The target was a Rieske domain-containing protein from Reichenbachiella, with the sequence: MTKILLFDSKGKAEKIVGLHKIVKLQIDDVRFCLTRNGENYFAFEEKCPHMSEDLSKGRINPYGEVVCPWHDYRFSLATGEETKNRCVDLKRYAVFWEEGGLYVEI

The starting binder was a nanobody (VHH), with the sequence: EVQLVESGGGLVQPGRSLTLSCAASGFTFSDFTMGWYRQAPGKQRELVAAIGEDIAYYADSVKGRFTISRDNAKNSIYLQMNSLRPEDTALYYCAILLMYSPRITRFLNDLYWGQGTQVTVSS

Predicted structure:
Amino acid sequence: MTKILLFDSKGKAEKIVGLHKIVKLQIDDVRFCLTRNGENYFAFEEKCPHMSEDLSKGRINPYGEVVCPWHDYRFSLATGEETKNRCVDLKRYAVFWEEGGLYVEI
Amino acid sequence: EVQLVESGGGLVQPGRSLTLSCAASGFTFSDFTMGWYRQAPGKQRELVAAIGEDIAYYADSVKGRFTISRDNAKNSIYLQMNSLRPEDTALYYCAILLMYSPRITRFLNDLYWGQGTQVTVSS
């Protein structure tokens, strides 16, 4: 796993990753989604585990879940688990602040 | 919200010059690296040039012929394209980048890209 800097300040991160917005990013050959719920950032795979829907077209609900745009399957941002365990967990990437920068491990 | 609008494309003869412009809004322009990408028919979108605070980057295929510049007061970037060749024919896009050497992170959401401006180099 490689630690990669995404934003070198909180202000830049908040401007680009608006509350409950889902941005889709590419670094090298890796594509992933990044979102913000409250003050916390979460990164996850771009395709829904259920039917490979594009999760960047979904939404974030107040319960900290990403909601798939087709069948409204909900996945915990904190654990990746779908609410009824009807499919495999959503793959997540670690996201954290270090020395004023926001990093992702991919 | 982020908006990027490209202009300045057109049909030109080989060897001639063209200047592309991109007007940006909805973010603090001076804080971000900006870039020009191009996509020729049947090819992947490729980074052509990028400009941050102090440093410009150029793809090998355009070094010495293209110059990227920015005007933070006008929230704009420009691409001066000299000595144009038929292989420069493409749809040119303006984009926001995150560039922390040696890595370039690009946004894939349509909202972070302009609509593109067509450059066609042909006799």

The site combined strands of the target, around Ile4 to Phe7 and Val23 to Ile27, with a helix bearing Lys12 and Ile16. The nanobody's CDR3 covered the hydrophobic side chains of the strands and paired its backbone with that of target Lys24 and Gln26, while CDR1 met the helix. Residues are numbered sequentially along each chain, not by an antibody convention. All structures and binding outcomes described here were computed rather than measured. Each trial was built on the running best and compared with it.

The first trial, L111D, was predicted to improve binding. Leu111 in CDR3 had made no stable contact, whereas the aspartate formed a salt bridge with Lys21 in a target loop, and the neighbouring binder Tyr112 came to rest against the same lysine. The gain probably came from giving an idle position a charge complementary to the nearby surface. The substitution was carried forward.

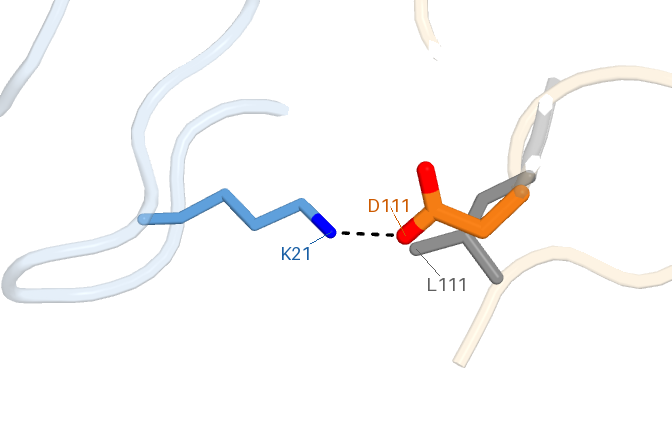
L111D is shown beside target Lys21, with the old side chain in gray, the new one in orange and the target in blue. Each close-up shows one of several predicted models, with close polar atoms joined by dashes; the description keeps to bonds found in a majority of the models.

In CDR1, D31I was predicted to be tolerated, with no clear change in binding. Both residues lay against target Lys12 and hydrogen-bonded to it through their backbone, an interaction that needs no particular side chain. Binder Phe32 gained a contact with target Lys15, and binder Tyr100 a hydrogen bond to target Asp8, without evident benefit. Asp31 was retained.

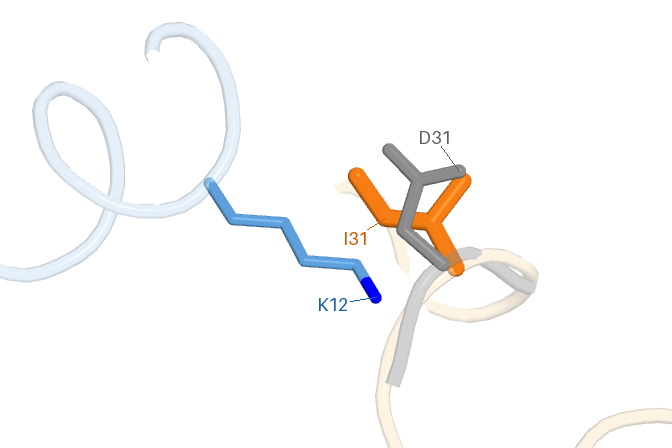
D31I is shown beside target Lys12.

A variant combining L98M and D110I in CDR3 was predicted to bind worse. Leu98 had rested on target Phe7, but methionine only grazed Leu6 and Phe7. Residue 110, which had scarcely reached target Lys57, now lay against Phe7, Ile16 and Leu25. The binder shifted and, despite some new contacts, lost the bond from Asp31 to target Lys12 and the packing of Tyr100 against target Leu6 and Phe7. The added hydrophobic contact may have displaced a better arrangement, although the effects of the two substitutions could not be separated. Neither was kept.

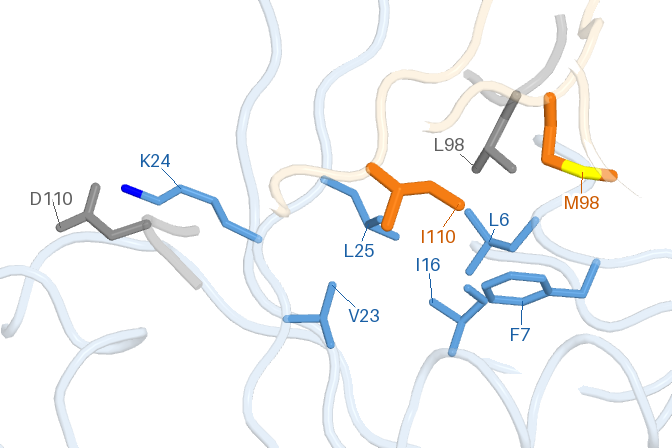
D110I and L98M are shown with target Leu6, Phe7, Ile16 and Val23 to Leu25, with the old binder laid onto the new pose.

The CDR3 substitution F107I was predicted to be advantageous. Phenylalanine had contacted target Ile16, Val23 and Leu25, and isoleucine kept Ile16 and Leu25. Meanwhile, CDR1 engaged target Lys15 through a backbone hydrogen bond from Gly26 and packing by Phe27 and Phe32. A smaller residue that remained hydrophobic may have let the nanobody settle closer to the helix. This variant became the running best.

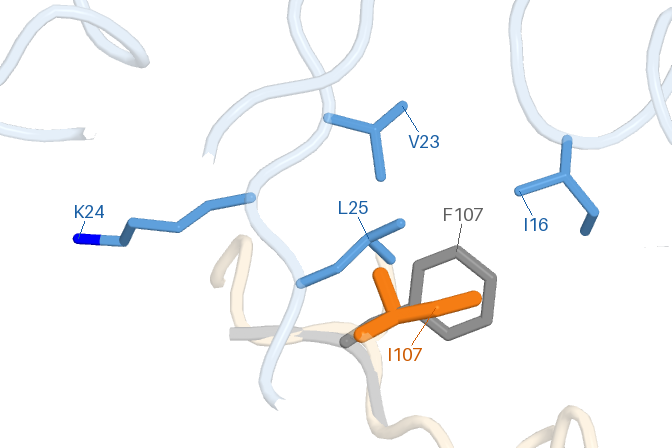
F107I is shown among target Ile16, Val23, Lys24 and Leu25.

At the next position, L108N was predicted to be severely damaging. Leu108 had made a main-chain hydrogen bond with target Lys24 and lain against Lys24, Leu25, Gln26 and Arg31. With asparagine, no reliable arrangement of the complex emerged, so there were no new contacts to interpret. Lysine, glutamine and arginine have nonpolar stems beneath their polar tips, which leucine probably covered better than a short amide could. Leucine stayed.

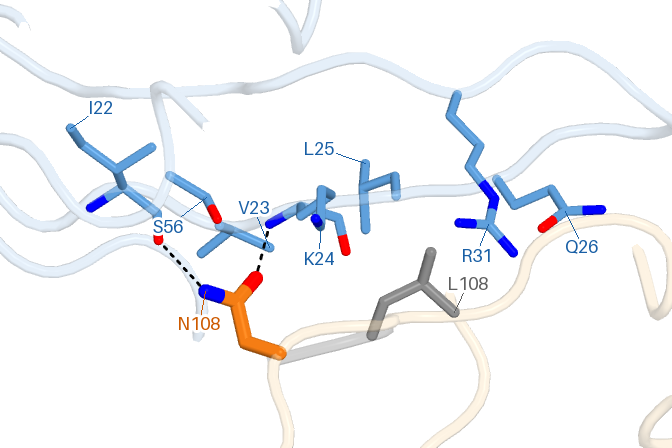
L108N is shown with target Ile22 to Gln26, Arg31 and Ser56.

L98I was expected neither to help nor to hurt. Isoleucine preserved the contact with target Phe7 and added one with Leu6, while binder Tyr112 lost its packing against target Ile16. The position appeared to accept either of these equally sized aliphatic residues, and the running best was unchanged.

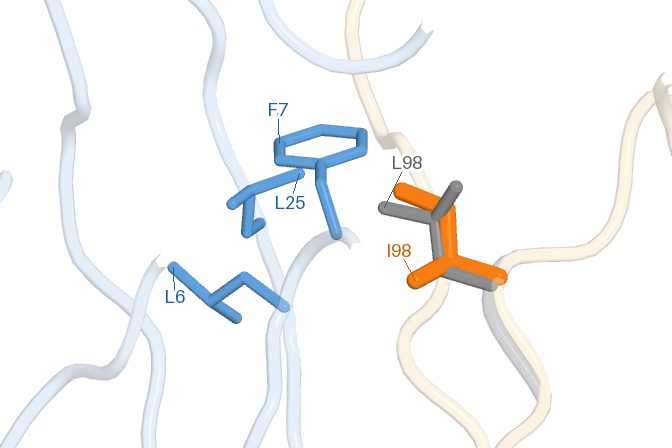
L98I is shown with target Leu6, Phe7 and Leu25.

Y100L was predicted to impair binding. This CDR3 tyrosine had stretched along target Leu5, Leu6, Phe7 and Asp8, hydrogen-bonding to both the backbone and the side chain of Asp8. Leucine held no lasting contact, and binder Thr105 also parted from target Leu25. New hydrophobic contacts from binder Leu98 and Met99 apparently did not compensate, suggesting that hydrophobicity alone was insufficient at position 100. The substitution was dropped.

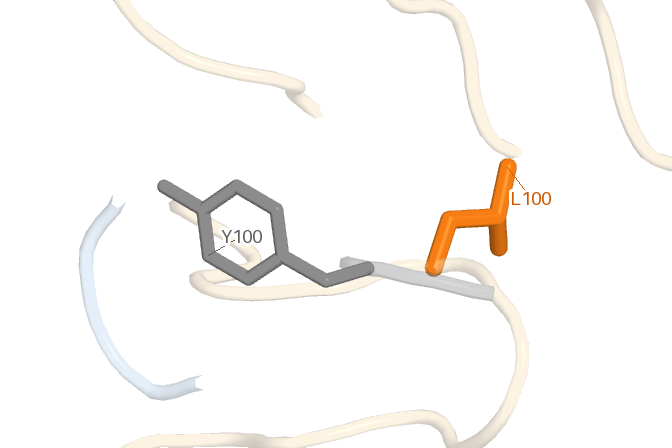
Y100L is shown with the old binder laid onto the new pose and no target residue near enough to be drawn.

Together, F27Y in CDR1 and R103L in CDR3 were expected to hurt binding. Residue 27 stayed against target Lys15. Leu103 kept the arginine's contact with target Ile4 and added Ile27, but gave up the salt bridge to Asp28. Hydrogen bonds from binder Gly26, Tyr100 and Arg106 were also lost, although binder Asp31 gained a salt bridge to target Lys15. Losing the charge pair at 103 was a plausible cause, but a cost from Tyr27 could not be excluded. Both substitutions were set aside.

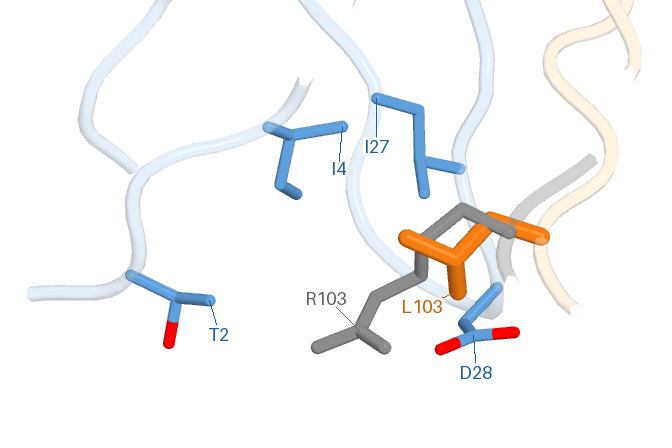
R103L is shown with target Thr2, Ile4, Ile27 and Asp28.

With I107D, the nanobody was predicted to bind far worse. Ile107 had sat against target Ile16 and Leu25, and the aspartate variant could not be placed on the target with confidence. A carboxylate at this spot would have to shed water without gaining a polar partner, which would explain why both phenylalanine and isoleucine fared better. Ile107 was retained.

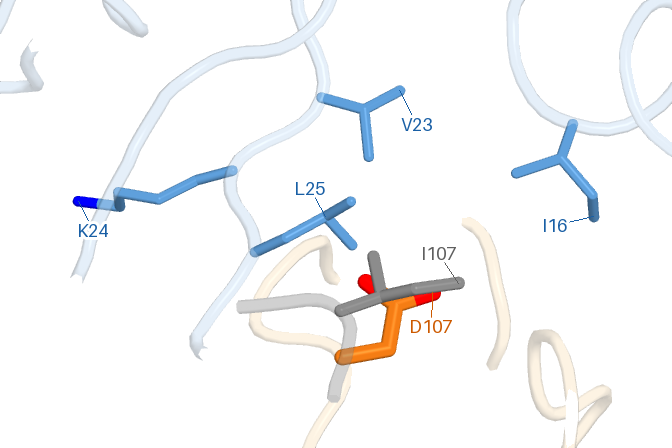
I107D is shown among target Ile16, Val23, Lys24 and Leu25.

R106G was predicted to impair binding greatly. Arg106 had paired its backbone with target Gln26 and made a further hydrogen bond to that residue, although it lay near the like charge of target Arg31. Glycine made no persistent contact, and binder Tyr100 lost its packing along target Leu5 to Phe7, where binder Met99 gained contacts. The flexibility of glycine probably loosened the paired stretch of CDR3, outweighing any relief from repulsion. It was not carried forward.

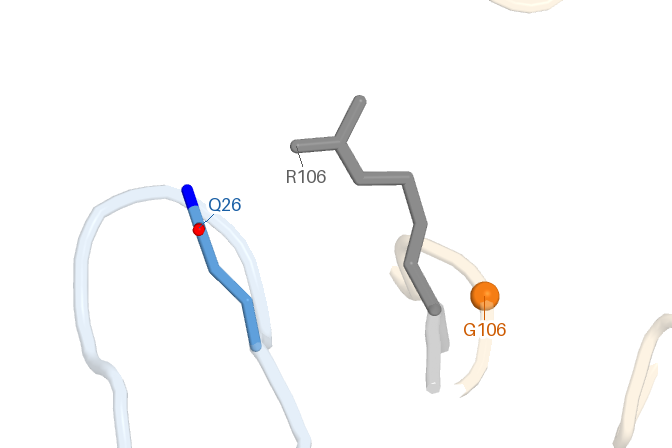
R106G is shown beside target Gln26.

The CDR3 pair P102S and R106E was predicted to improve binding. Residue 102 had no regular contact as either proline or serine. Glu106 preserved the backbone pairing with target Gln26 and removed the positive charge near Arg31, though it formed no salt bridge and lost the additional bond to Gln26. Binder Arg103 gained a contact with target Ile27, while Tyr100 lost its bond to the side chain of target Asp8. Relief of repulsion was a likely explanation, but serine may also have altered the loop's conformation. Both substitutions entered the running best.

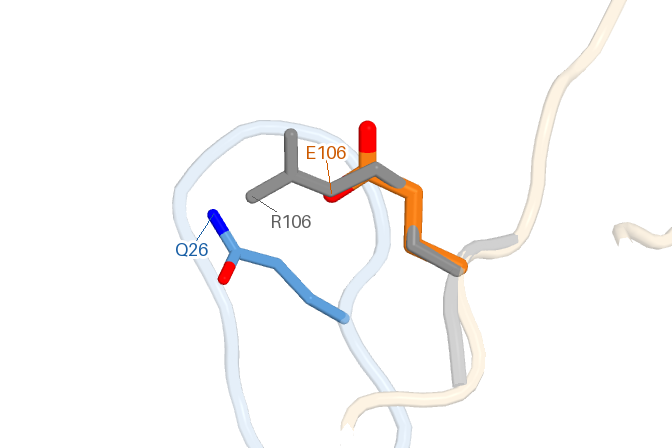
R106E is shown beside target Gln26.

L108D was expected to hurt binding badly. Leucine had supplied a backbone bond to target Lys24 and packing against Lys24, Gln26 and Arg31, whereas aspartate yielded no dependable model of the complex. Although the target's lysine and arginine offered opposite charges, the result echoed that of asparagine and suggested that nonpolar bulk mattered more here. The variant was discarded.

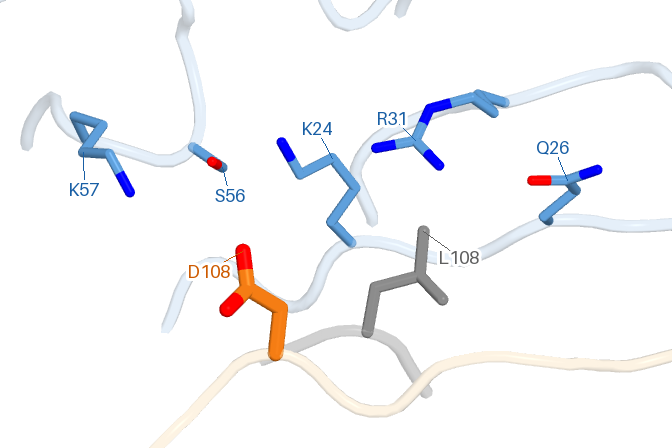
L108D is shown with target Lys24, Gln26, Arg31, Ser56 and Lys57.

A variant bearing F27I and L108F was predicted to bind worse. Ile27 still touched target Lys15, and Phe108 reproduced the leucine's backbone bond and packing partners. The one loss was the contact between binder Ile107 and target Ile16. The larger ring may have nudged its neighbour, but the contacts did not establish which substitution was responsible. Neither was adopted.

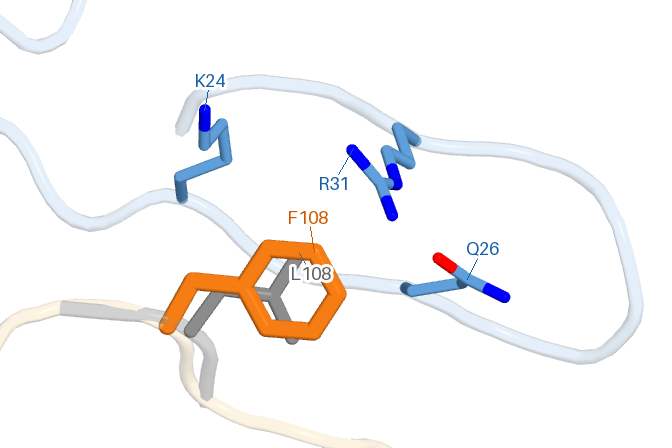
L108F is shown with target Lys24, Gln26 and Arg31.

Combining T105D with L108D was predicted to be highly damaging. Thr105 had lain against target Leu25 and Ile27, and Leu108 against Lys24, Gln26 and Arg31. With charges at both positions, the binding geometry could not be assigned reliably. Because L108D alone had already been so costly, the trial said little about position 105, and the running best stood.

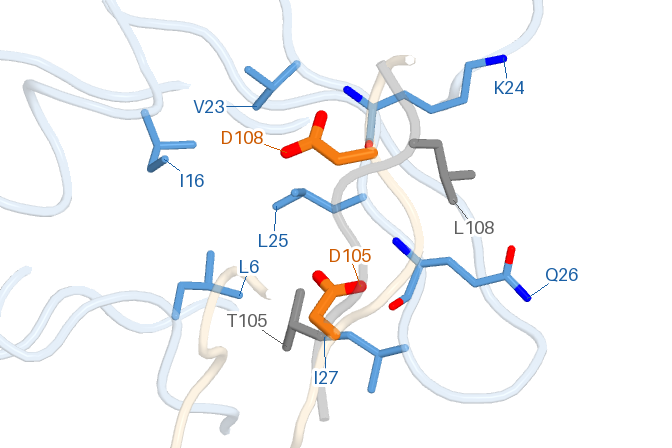
L108D and T105D are shown with target Leu6, Ile16 and Val23 to Ile27, with the variant laid onto the earlier design's pose.

The L98Y variant was predicted to bind much worse. Tyrosine left target Phe7 for Leu6 and Asp8, and binder Tyr100 lost its own contact with Leu6. In CDR1, Gly26 and Phe32 both disengaged from target Lys15. Since isoleucine had been tolerated, the large polar ring probably exceeded the space available and disturbed the surrounding fit. Leu98 remained.

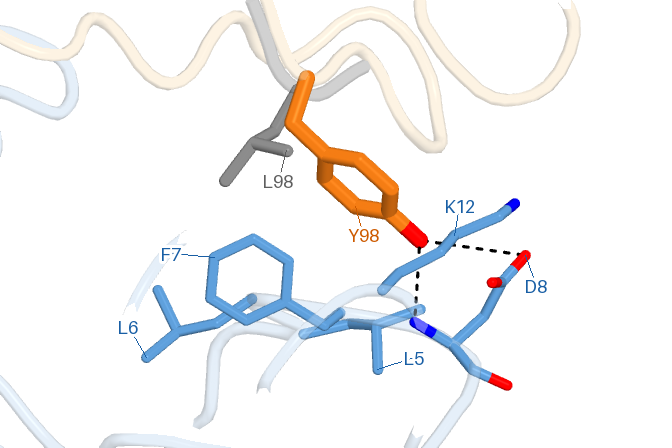
L98Y is shown with target Leu5 to Asp8 and Lys12.

Y100T together with E106D was predicted to be tolerated, leaving binding about the same. Threonine replaced the tyrosine's broad contact and its bond to the backbone of target Asp8 with packing against Leu5 and a bond to that residue's backbone. Asp106 kept the main-chain pairing with target Gln26. Binder Leu98 gained target Leu6, while Phe27 and Arg103 lost target Lys15 and Ile27, respectively. A hydroxyl able to reach the target backbone may explain why threonine fared better than leucine, although Y100T was not tested alone. The pair was not carried forward.

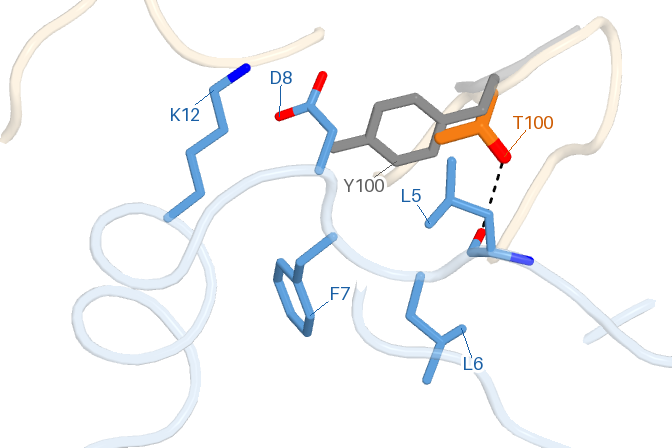
Y100T is shown with target Leu5 to Asp8 and Lys12.

Y100K was expected to hurt binding. Lysine formed a salt bridge with target Asp8 and still touched Leu5, but lacked the tyrosine's other packing and its bond to the target backbone. Binder Phe32 and Tyr112 also lost their packing against target Lys15 and Ile16, respectively. The charge pair seemed a poor exchange for these interactions, and tyrosine was kept.

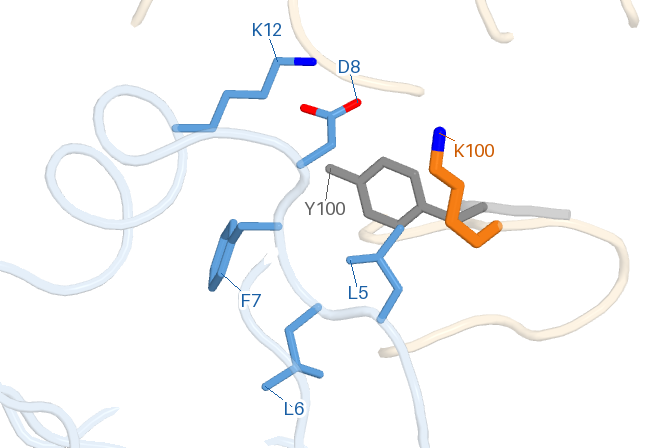
Y100K is shown with target Leu5 to Asp8 and Lys12.

T105R was predicted to impair binding severely. Threonine had fitted against target Leu25 and Ile27. Arginine kept Ile27 and reached the backbone of Leu5 with a hydrogen bond, but left Leu25. Packing was also lost between binder Arg103 and target Ile4, and between binder Tyr112 and target Ile16. A long, charged side chain was probably ill suited to this hydrophobic spot, and it was not retained.

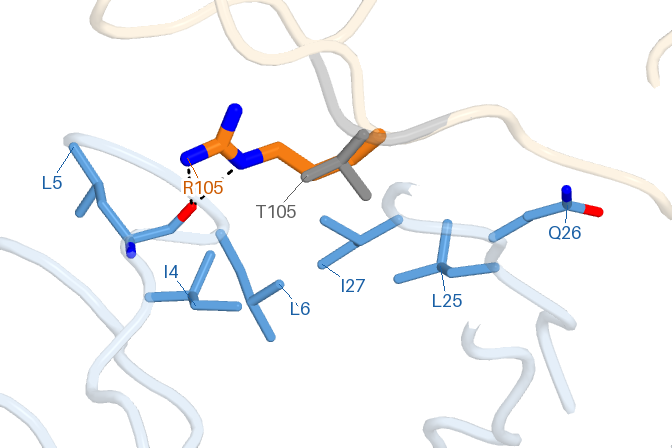
T105R is shown with target Ile4 to Leu6 and Leu25 to Ile27.

The best design overall carried L111D, F107I, P102S and R106E. It was predicted to bind far better than the starting nanobody, and its interface was modelled with confidence.

Its sequence was: EVQLVESGGGLVQPGRSLTLSCAASGFTFSDFTMGWYRQAPGKQRELVAAIGEDIAYYADSVKGRFTISRDNAKNSIYLQMNSLRPEDTALYYCAILLMYSSRITEILNDDYWGQGTQVTVSS

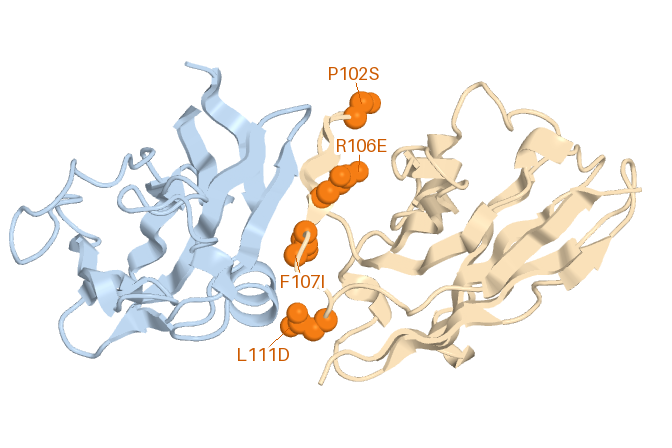
The whole final complex is shown with the target in pale blue, the binder in pale orange and the side chains that differ from the start as orange spheres.

Taken together, the predictions favored a binder whose CDR3 ran along the target strand from Lys24 to Ile27, held by backbone hydrogen bonds at positions 106 and 108 and supported by bonds from Asn109 to the target backbone. The preferred side chains were a compact threonine at 105 against target Leu25 and Ile27, isoleucine at 107 against Ile16 and Leu25, leucine at 108 across Lys24, Gln26 and Arg31, and leucine or isoleucine at 98 against Phe7. Position 100 appeared to need a residue that both packed and bonded to the target backbone, as tyrosine did and as threonine did in the company of Asp106.

Around this core, the predictions favored aspartate at 111 opposite target Lys21 and a CDR1 seated against Lys12, Lys15 and Ile16 of the helix. Arginine at 103 and an acidic residue at 106, accompanied by Ser102, were also preferred, though only on the evidence of paired substitutions. The changes to avoid were aspartate at 107, short polar or acidic residues at 108, glycine at 106, arginine at 105, a bulky tyrosine at 98 and, less severely, leucine or lysine at 100.